Designing a minibinder for a PadR family regulator

How can a small helical protein grip a stretch of strand and loop that mixes an aromatic ring and a proline with charged side chains and exposed backbone? Nonpolar groups benefit from being covered, while polar groups give up water reluctantly unless a new partner replaces it. That was the problem posed by this site on a DNA-binding PadR family transcriptional regulator from Deinococcus.

The target sequence was: MNTPAMDPQQLKGHLDLLLLATLEDSPRYGGQIIADVQAATDGFFNLREGTLYPALHRLEKAGWISGEFQQLPRGGSPVKVYTLTPTGRTELREQREKYERFASAVRGVIGGSV

The starting binder, 65 residues long, was: SEEDEAELEADFKKLQAVLKSKDKKAARKLLKKFKKKLAETPEDNRHRIDFYEFAIKKLEKKLAQ

Predicted starting complex, target first:
């Protein structure tokens, strides 16, 4: 199967939504977020650390996520585990609704199957 | 780096041990050490900065109790 290269501008426009959504059900550290997004999108999005961590920093400064350092069961350097805050849940809902309106509008013009 | 990772692992273990103890002298000593390490951390090493800021906040909270 030939999969076109992901357009970085598509990721950039939706990165906050993707990150907030990955944290909706449980806390995660950065490596888990990368793996979860890759799995959920069948590899369409492959988040690089250089893209991921600045975005997580912005979301934390905005108060939408919070981080605590934890030791993984395997040991090693502690990792920062992120949790969606109550304010972040509100922001996720709003960004999800905005995206749904956008996607519906686009489909209304171009049609096609999902 | 490997050296950074080993340092952070050791410092996290020290932090956890101090946070569980009643030894406020150890907590003050560790706080001073971590503030120095934070000040010595380059601005582009965000992970290390995040760690020492987190650790300092935890120690300050403990010492305020």
């Amino acid at each position: 199967m030939n999969t076109p290269a992901m357009d970085p501008q598509q990721l950039k426009g939706h990165l906050d939504l993707l990150l907030l959504a990955t944290l909706e059900d449980s806390p995660r550290y950065g490596g888990q977020i990368i793996a979860d997004v890759q799995a959920a999108t069948d590899g369409f999005f492959n988040l690089r650390e250089g893209t991921l961590y600045p975005a997580l920093h912005r979301l934390e400064k905005a108060g939408w996520i919070s981080g605590e350092f934890q030791q993984l069961p395997r040991g090693g350097s502690p990792v920062k585990v992120y949790t969606l805050t109550p304010t972040g849940r509100t922001e996720l809902r709003e960004q999800r609704e905005k995206y749904e309106r956008f996607a519906s509008a686009v489909r209304g013009v171009i049609g096609g199957s999902v | 780096s490997e050296e950074d990772e080993a340092e952070l692992e050791a410092d996290f273990k020290k932090l956890q041990a101090v946070l569980k103890s009643k030894d406020k002298k150890a907590a003050r000593k560790l706080l001073k050490k971590f503030k120095k390490k934070l000040a010595e951390t380059p601005e582009d090493n965000r992970h290390r900065i995040d760690f020492y800021e987190f650790a300092i906040k935890k120690l300050e909270k403990k010492l305020a109790q």

All the structures and binding outcomes here came from computation, and none was measured.

At the start, the binder's first helix laid E5 against target S77, E9 against target G76, and F12 among target F69, Q70, Q71 and P78. Its third helix gathered H47, D50, F51 and F54 around target F69, with salt bridges from D50 to target K80 and from K58 to target E68. Each variant was made by changing the best design so far.

1. H47->A, in the third helix, was predicted to be deleterious relative to the starting design. The histidine had rested on target F69, whereas alanine made no lasting contact, and binder D50 also lost its salt bridge to target K80. A methyl group was probably too short to do the ring's job.

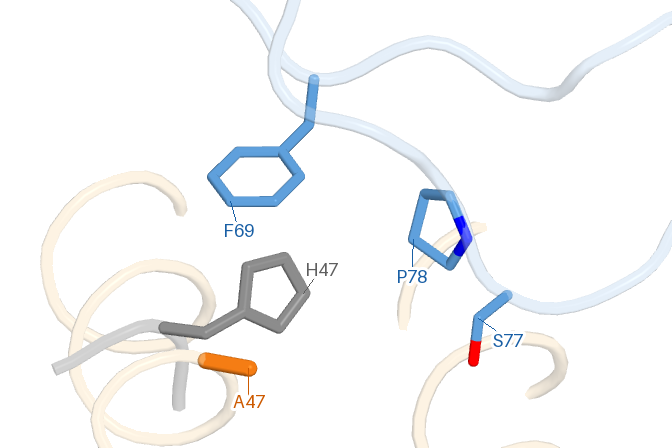
Binder change H47->A is shown near target F69, S77 and P78, with the old side chain gray, the new one orange and target residues blue. Only one of the repeated predictions is pictured each time, with dashes for its possible hydrogen bonds; the discussion ignores those that don't recur across predictions.

2. Together, F12->H and R46->P were predicted to diminish binding. Binder H12 hydrogen-bonded to target Q71 and the backbone of F69, while the proline gave up a glancing contact with target H57. The new bonds may not have repaid the cost of burying a polar ring, though the two changes were not separated.

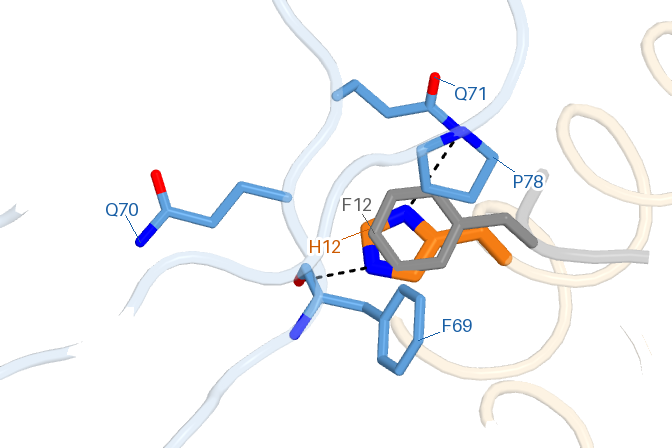
Binder change F12->H is shown among target F69, Q70, Q71 and P78.

3. The combination of E9->D, F12->E and R46->E was predicted to be strongly deleterious. The binder could not be placed reliably, leaving no new contacts to read. One plausible cause was a negative charge where its phenyl ring had covered target F69 and P78.

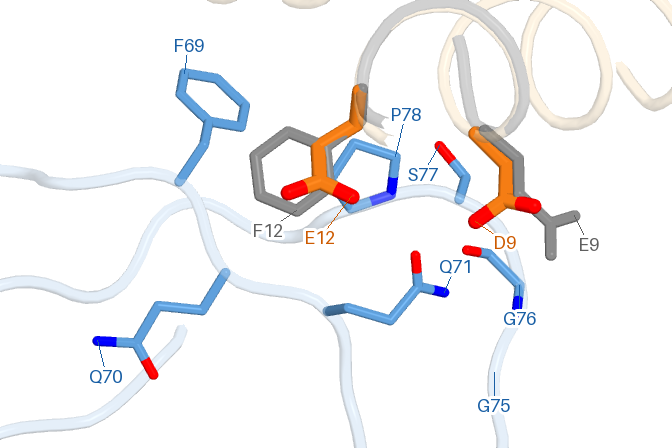
Binder changes F12->E and E9->D are overlaid on the earlier design's pose, near target F69, Q71, G76 and P78.

4. Shortening an acid in the first helix, E5->D, was predicted to be neutral. Both side chains lay against target S77, suggesting that this contact did not need glutamate's extra reach. The starting design was retained.

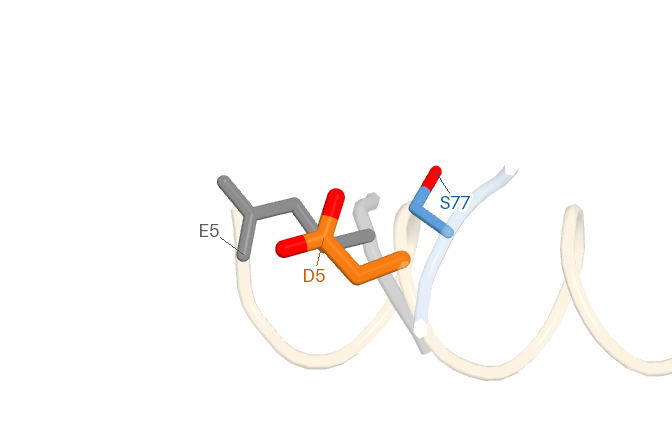
Binder change E5->D appears beside target S77.

5. For L8->Q, E9->L and F12->M, the prediction was sharply diminished binding. The original residues had all faced the target loop from G76 to P78, with binder L8 only grazing it. The variant had no dependable bound arrangement, and the loss could not be assigned to one change.

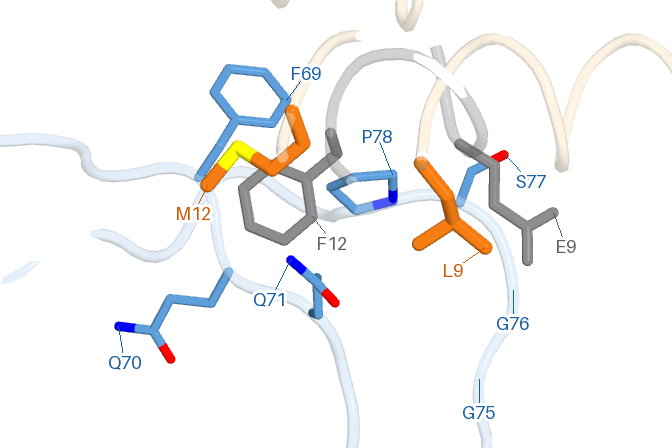
Binder changes F12->M and E9->L appear with target F69, Q71, G76 and P78.

6. A variant carrying L8->A, F12->G and F54->M was predicted to be highly deleterious, and its position on the target was uncertain. It removed two rings that had touched target F69. Glycine may also have loosened the first helix.

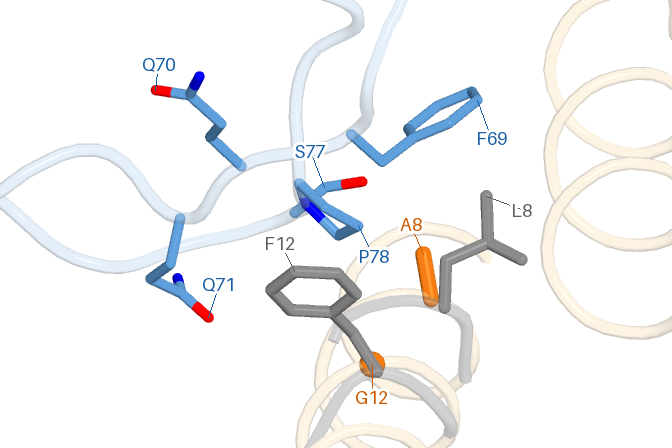
Binder changes F12->G and L8->A are laid onto the earlier design's pose, beside target F69, Q71, S77 and P78.

7. L8->M, E9->D and F54->I were jointly predicted to diminish binding. Binder M8 still only brushed the loop, D9 added a hydrogen bond to target Q71, and I54 kept target F69 while trading E68 for K80. Binder R46 and H47 also reached target Y53, and the arginine hydrogen-bonded to target H57. These gains did not explain the decline.

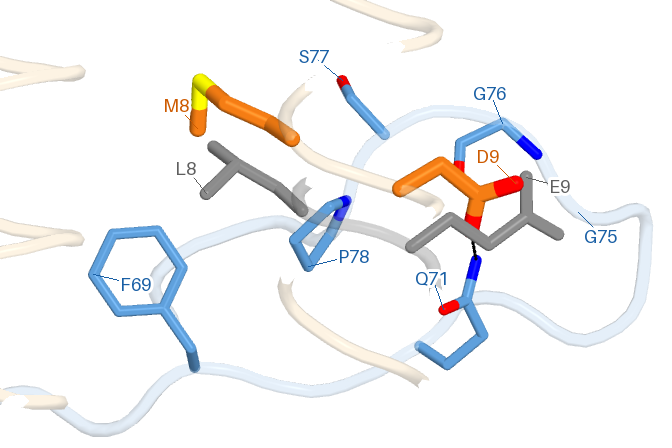
Binder changes E9->D and L8->M are drawn with target Q71, G76, S77 and P78.

8. The pair E9->R and K61->Q was predicted to boost binding, and this became the best design so far. Binder R9 touched target Q71 as well as G76, and binder E5 also reached that glycine. Meanwhile, binder H47 left target F69, and binder D50 lost its bridge to target K80. Binder position 61 made no persistent contact before or after, so arginine's long reach was the likelier explanation, although it was not tested alone.

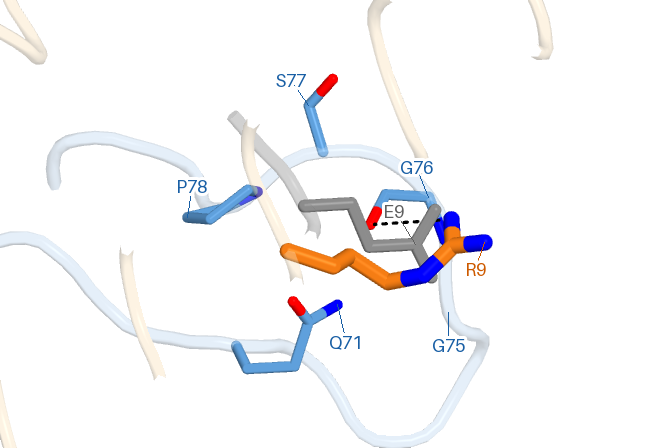
Binder change E9->R is shown alongside target Q71, G76 and P78.

9. With E5->R, F12->I and K58->E, binding was predicted to diminish greatly, and no trustworthy complex emerged. Binder K58 had paired with target E68, so reversing its charge could have turned attraction into repulsion. The two changes facing the target loop may have contributed too.

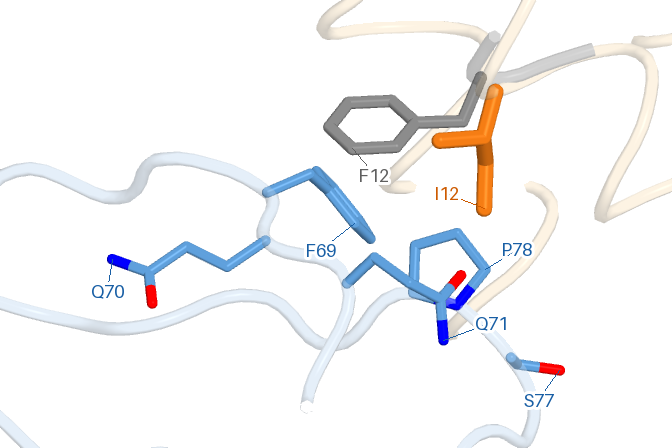
Binder change F12->I is superimposed on the earlier design's pose, among target F69, Q70, Q71 and P78.

10. On its own, F54->W in the third helix was predicted to be beneficial, and it was carried forward. Tryptophan preserved the packing against target E68 and F69 and added a hydrogen bond to E68. Its indole offers both a broad aromatic face and an NH donor, which apparently suited a spot where a ring adjoined an acid.

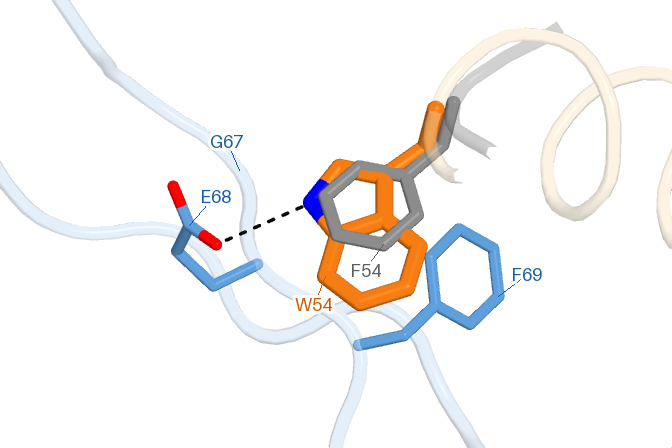
Binder change F54->W appears next to target G67, E68 and F69.

11. Combining F12->Y, H47->M and K58->M was predicted to be severely deleterious. Binder Y12 lost touch with target F69, M47 lacked the hydrogen bond that histidine by then made to the target's P78 backbone, and M58 could not pair with target E68. Binder R9 also slipped off target Q71, and binder W54 lost its hydrogen bond. The damage seemed to span both contacting helices.

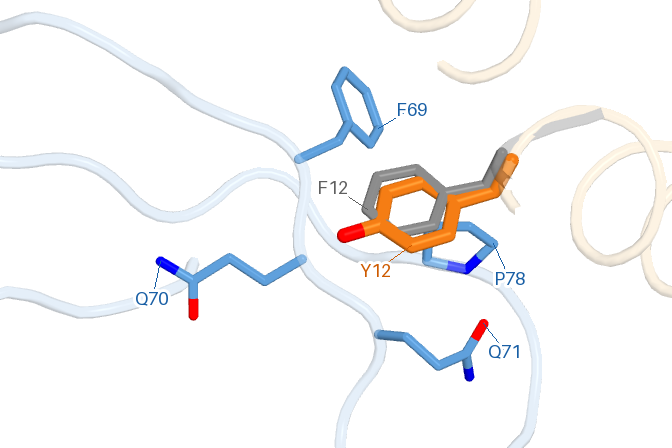
Binder change F12->Y is drawn with target F69, Q70, Q71 and P78.

12. R9->E with F12->Y was predicted to diminish binding. Tyrosine kept the phenylalanine's partners, while binder E9 hydrogen-bonded to target Q71 instead of packing against it. Binder H47 exchanged its bond to the target's P78 backbone for contact with F69. Losing the arginine was a plausible cause, consistent with variant 8.

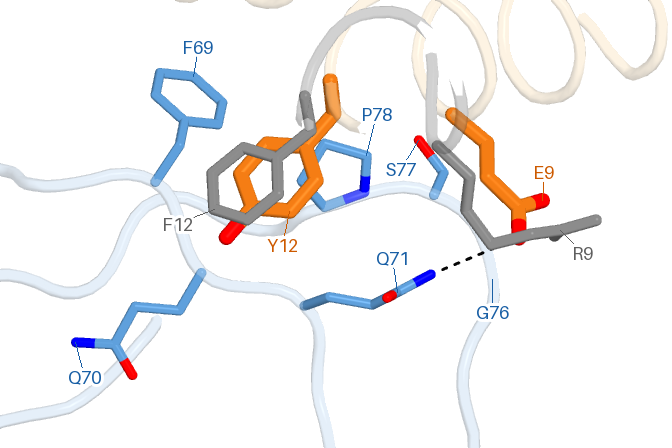
Binder changes F12->Y and R9->E are shown near target F69, Q71, G76 and P78.

13. When F12->Y was paired with A26->E, the predicted effect was neutral, and neither was kept. Binder position 26, in the second helix, had no stable target contact, and tyrosine again preserved the ring's contacts. Tyrosine thus seemed tolerable, which pointed to its companion changes as the trouble in variants 11 and 12.

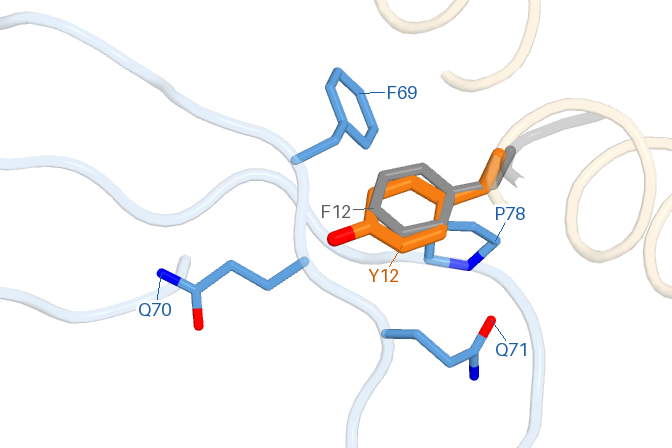
Binder change F12->Y appears among target F69, Q70, Q71 and P78.

14. E5->V, F12->L and R46->P were together predicted to boost binding, giving a new best design so far. Binder V5 stayed against target G76 and S77, L12 kept target Q70, Q71 and P78 but released F69, and binder P46 made no regular contact. Binder R9 shifted its packing from target G76 to P78, which binder F51 vacated, and hydrogen-bonded to target Q71 and the G76 backbone. The smaller leucine may have let the arginine settle, but no change could be credited alone.

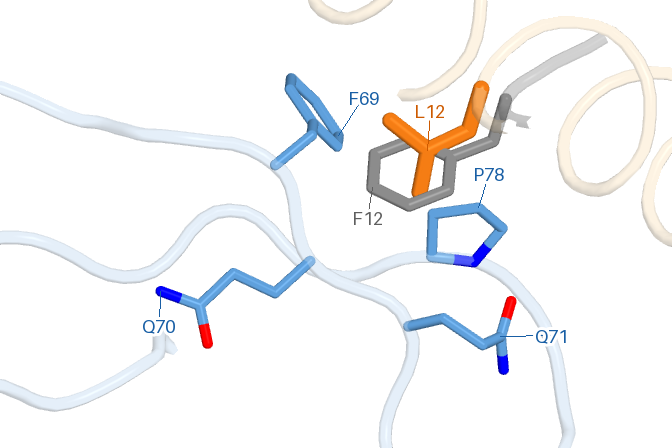
Binder change F12->L is shown with target F69, Q70, Q71 and P78.

15. Two isoleucines, R9->I and L12->I, were predicted to be strongly deleterious. Binder I9 touched only target P78, forfeiting the arginine's hydrogen bonds, while binder I12 kept leucine's partners and added target F69. The missing polar contacts offered the simplest explanation, though isoleucine's branching near the backbone also suits helices less well.

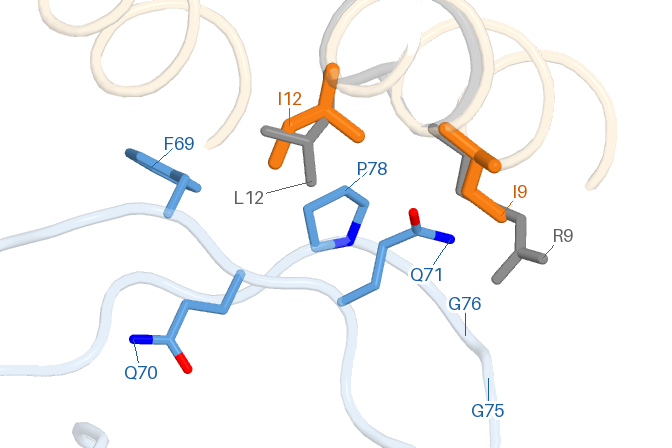
Binder changes L12->I and R9->I are drawn near target F69, Q71, G76 and P78.

16. The set L12->M, F51->L and K58->L was predicted to diminish binding steeply, and no reliable placement was found. Removing both a ring that touched target F69 and the charge that paired with target E68 may have left the third helix poorly anchored.

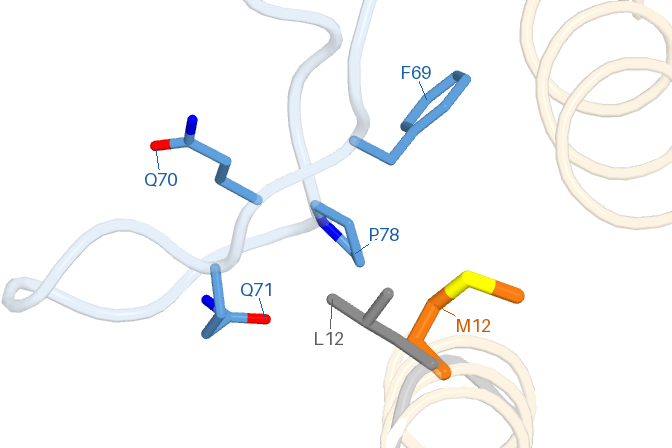
Binder change L12->M is overlaid on the earlier design's pose, beside target F69, Q70, Q71 and P78.

17. For D50->V alone, the predicted effect was deleterious. In the best design so far, binder D50 again formed a salt bridge with target K80, despite lying near the like charge of target E60. Valine touched only target F69, and binder W54 lost its hydrogen bond to target E68. The bridge was apparently worth more than relief from that repulsion.

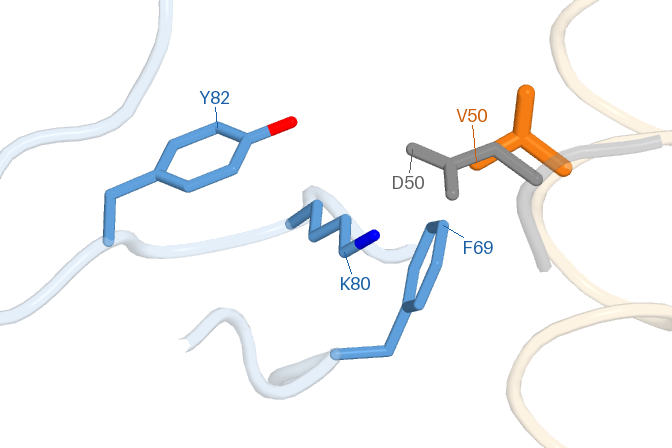
Binder change D50->V appears with target F69, K80 and Y82.

18. Enlarging a third-helix ring, F51->W, was predicted to be highly deleterious. Both rings lay against target F69, so the contacts did not account for the loss. The indole may simply have been too bulky here.

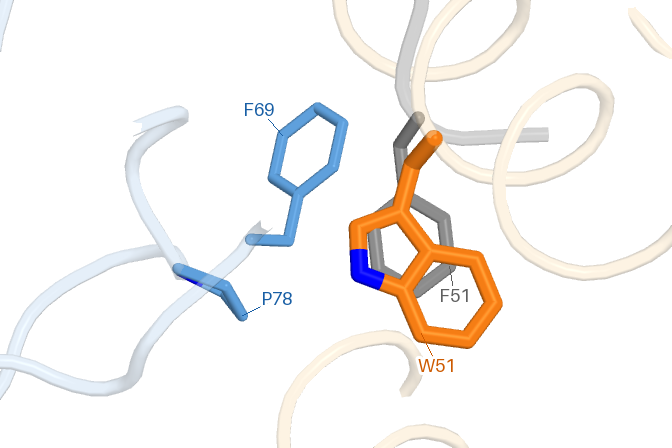
Binder change F51->W is shown beside target F69 and P78.

The best design overall was variant 14, which carried E5->V, E9->R, F12->L, R46->P, F54->W and K61->Q. It was predicted to bind far better than the starting design, and its interface was modelled with confidence.

Its sequence was: SEEDVAELRADLKKLQAVLKSKDKKAARKLLKKFKKKLAETPEDNPHRIDFYEWAIKKLEQKLAQ

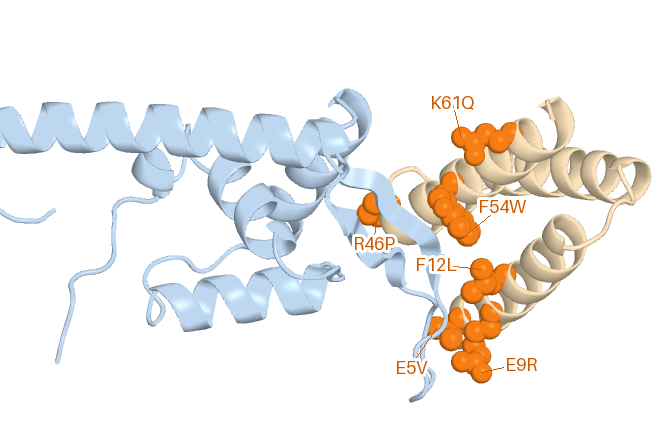
The whole final complex is shown with the target pale blue, the binder pale orange and side chains that differ from the start as orange spheres.

So what did this target want? On the binder's first helix, the predictions favored arginine at position 9, hydrogen-bonding to target Q71 and the G76 backbone, and leucine at 12, covering target Q70, Q71 and P78. Phenylalanine and tyrosine had also served at 12. Binder position 5 seemed more forgiving, accepting an acid or valine beside target S77.

On the third helix, they favored histidine at 47, bonded to target S77 and the P78 backbone, and phenylalanine at 51 against target F69. Tryptophan suited binder position 54, where it finally covered target E68 and F69 and hydrogen-bonded to target E68 and the G67 backbone. Complementary charges flanked these rings, with binder D50 facing target K80 and binder K58 facing target E68.

The predictions argued against alanine at binder position 47, valine at 50 and tryptophan at 51. Less directly, because other changes came along, they disfavored replacing binder R9 or K58, or putting glycine, glutamate, histidine, methionine or isoleucine at 12. Overall, they favored nonpolar side chains of fitting size over the target's ring and proline, with polar partners for the groups around them.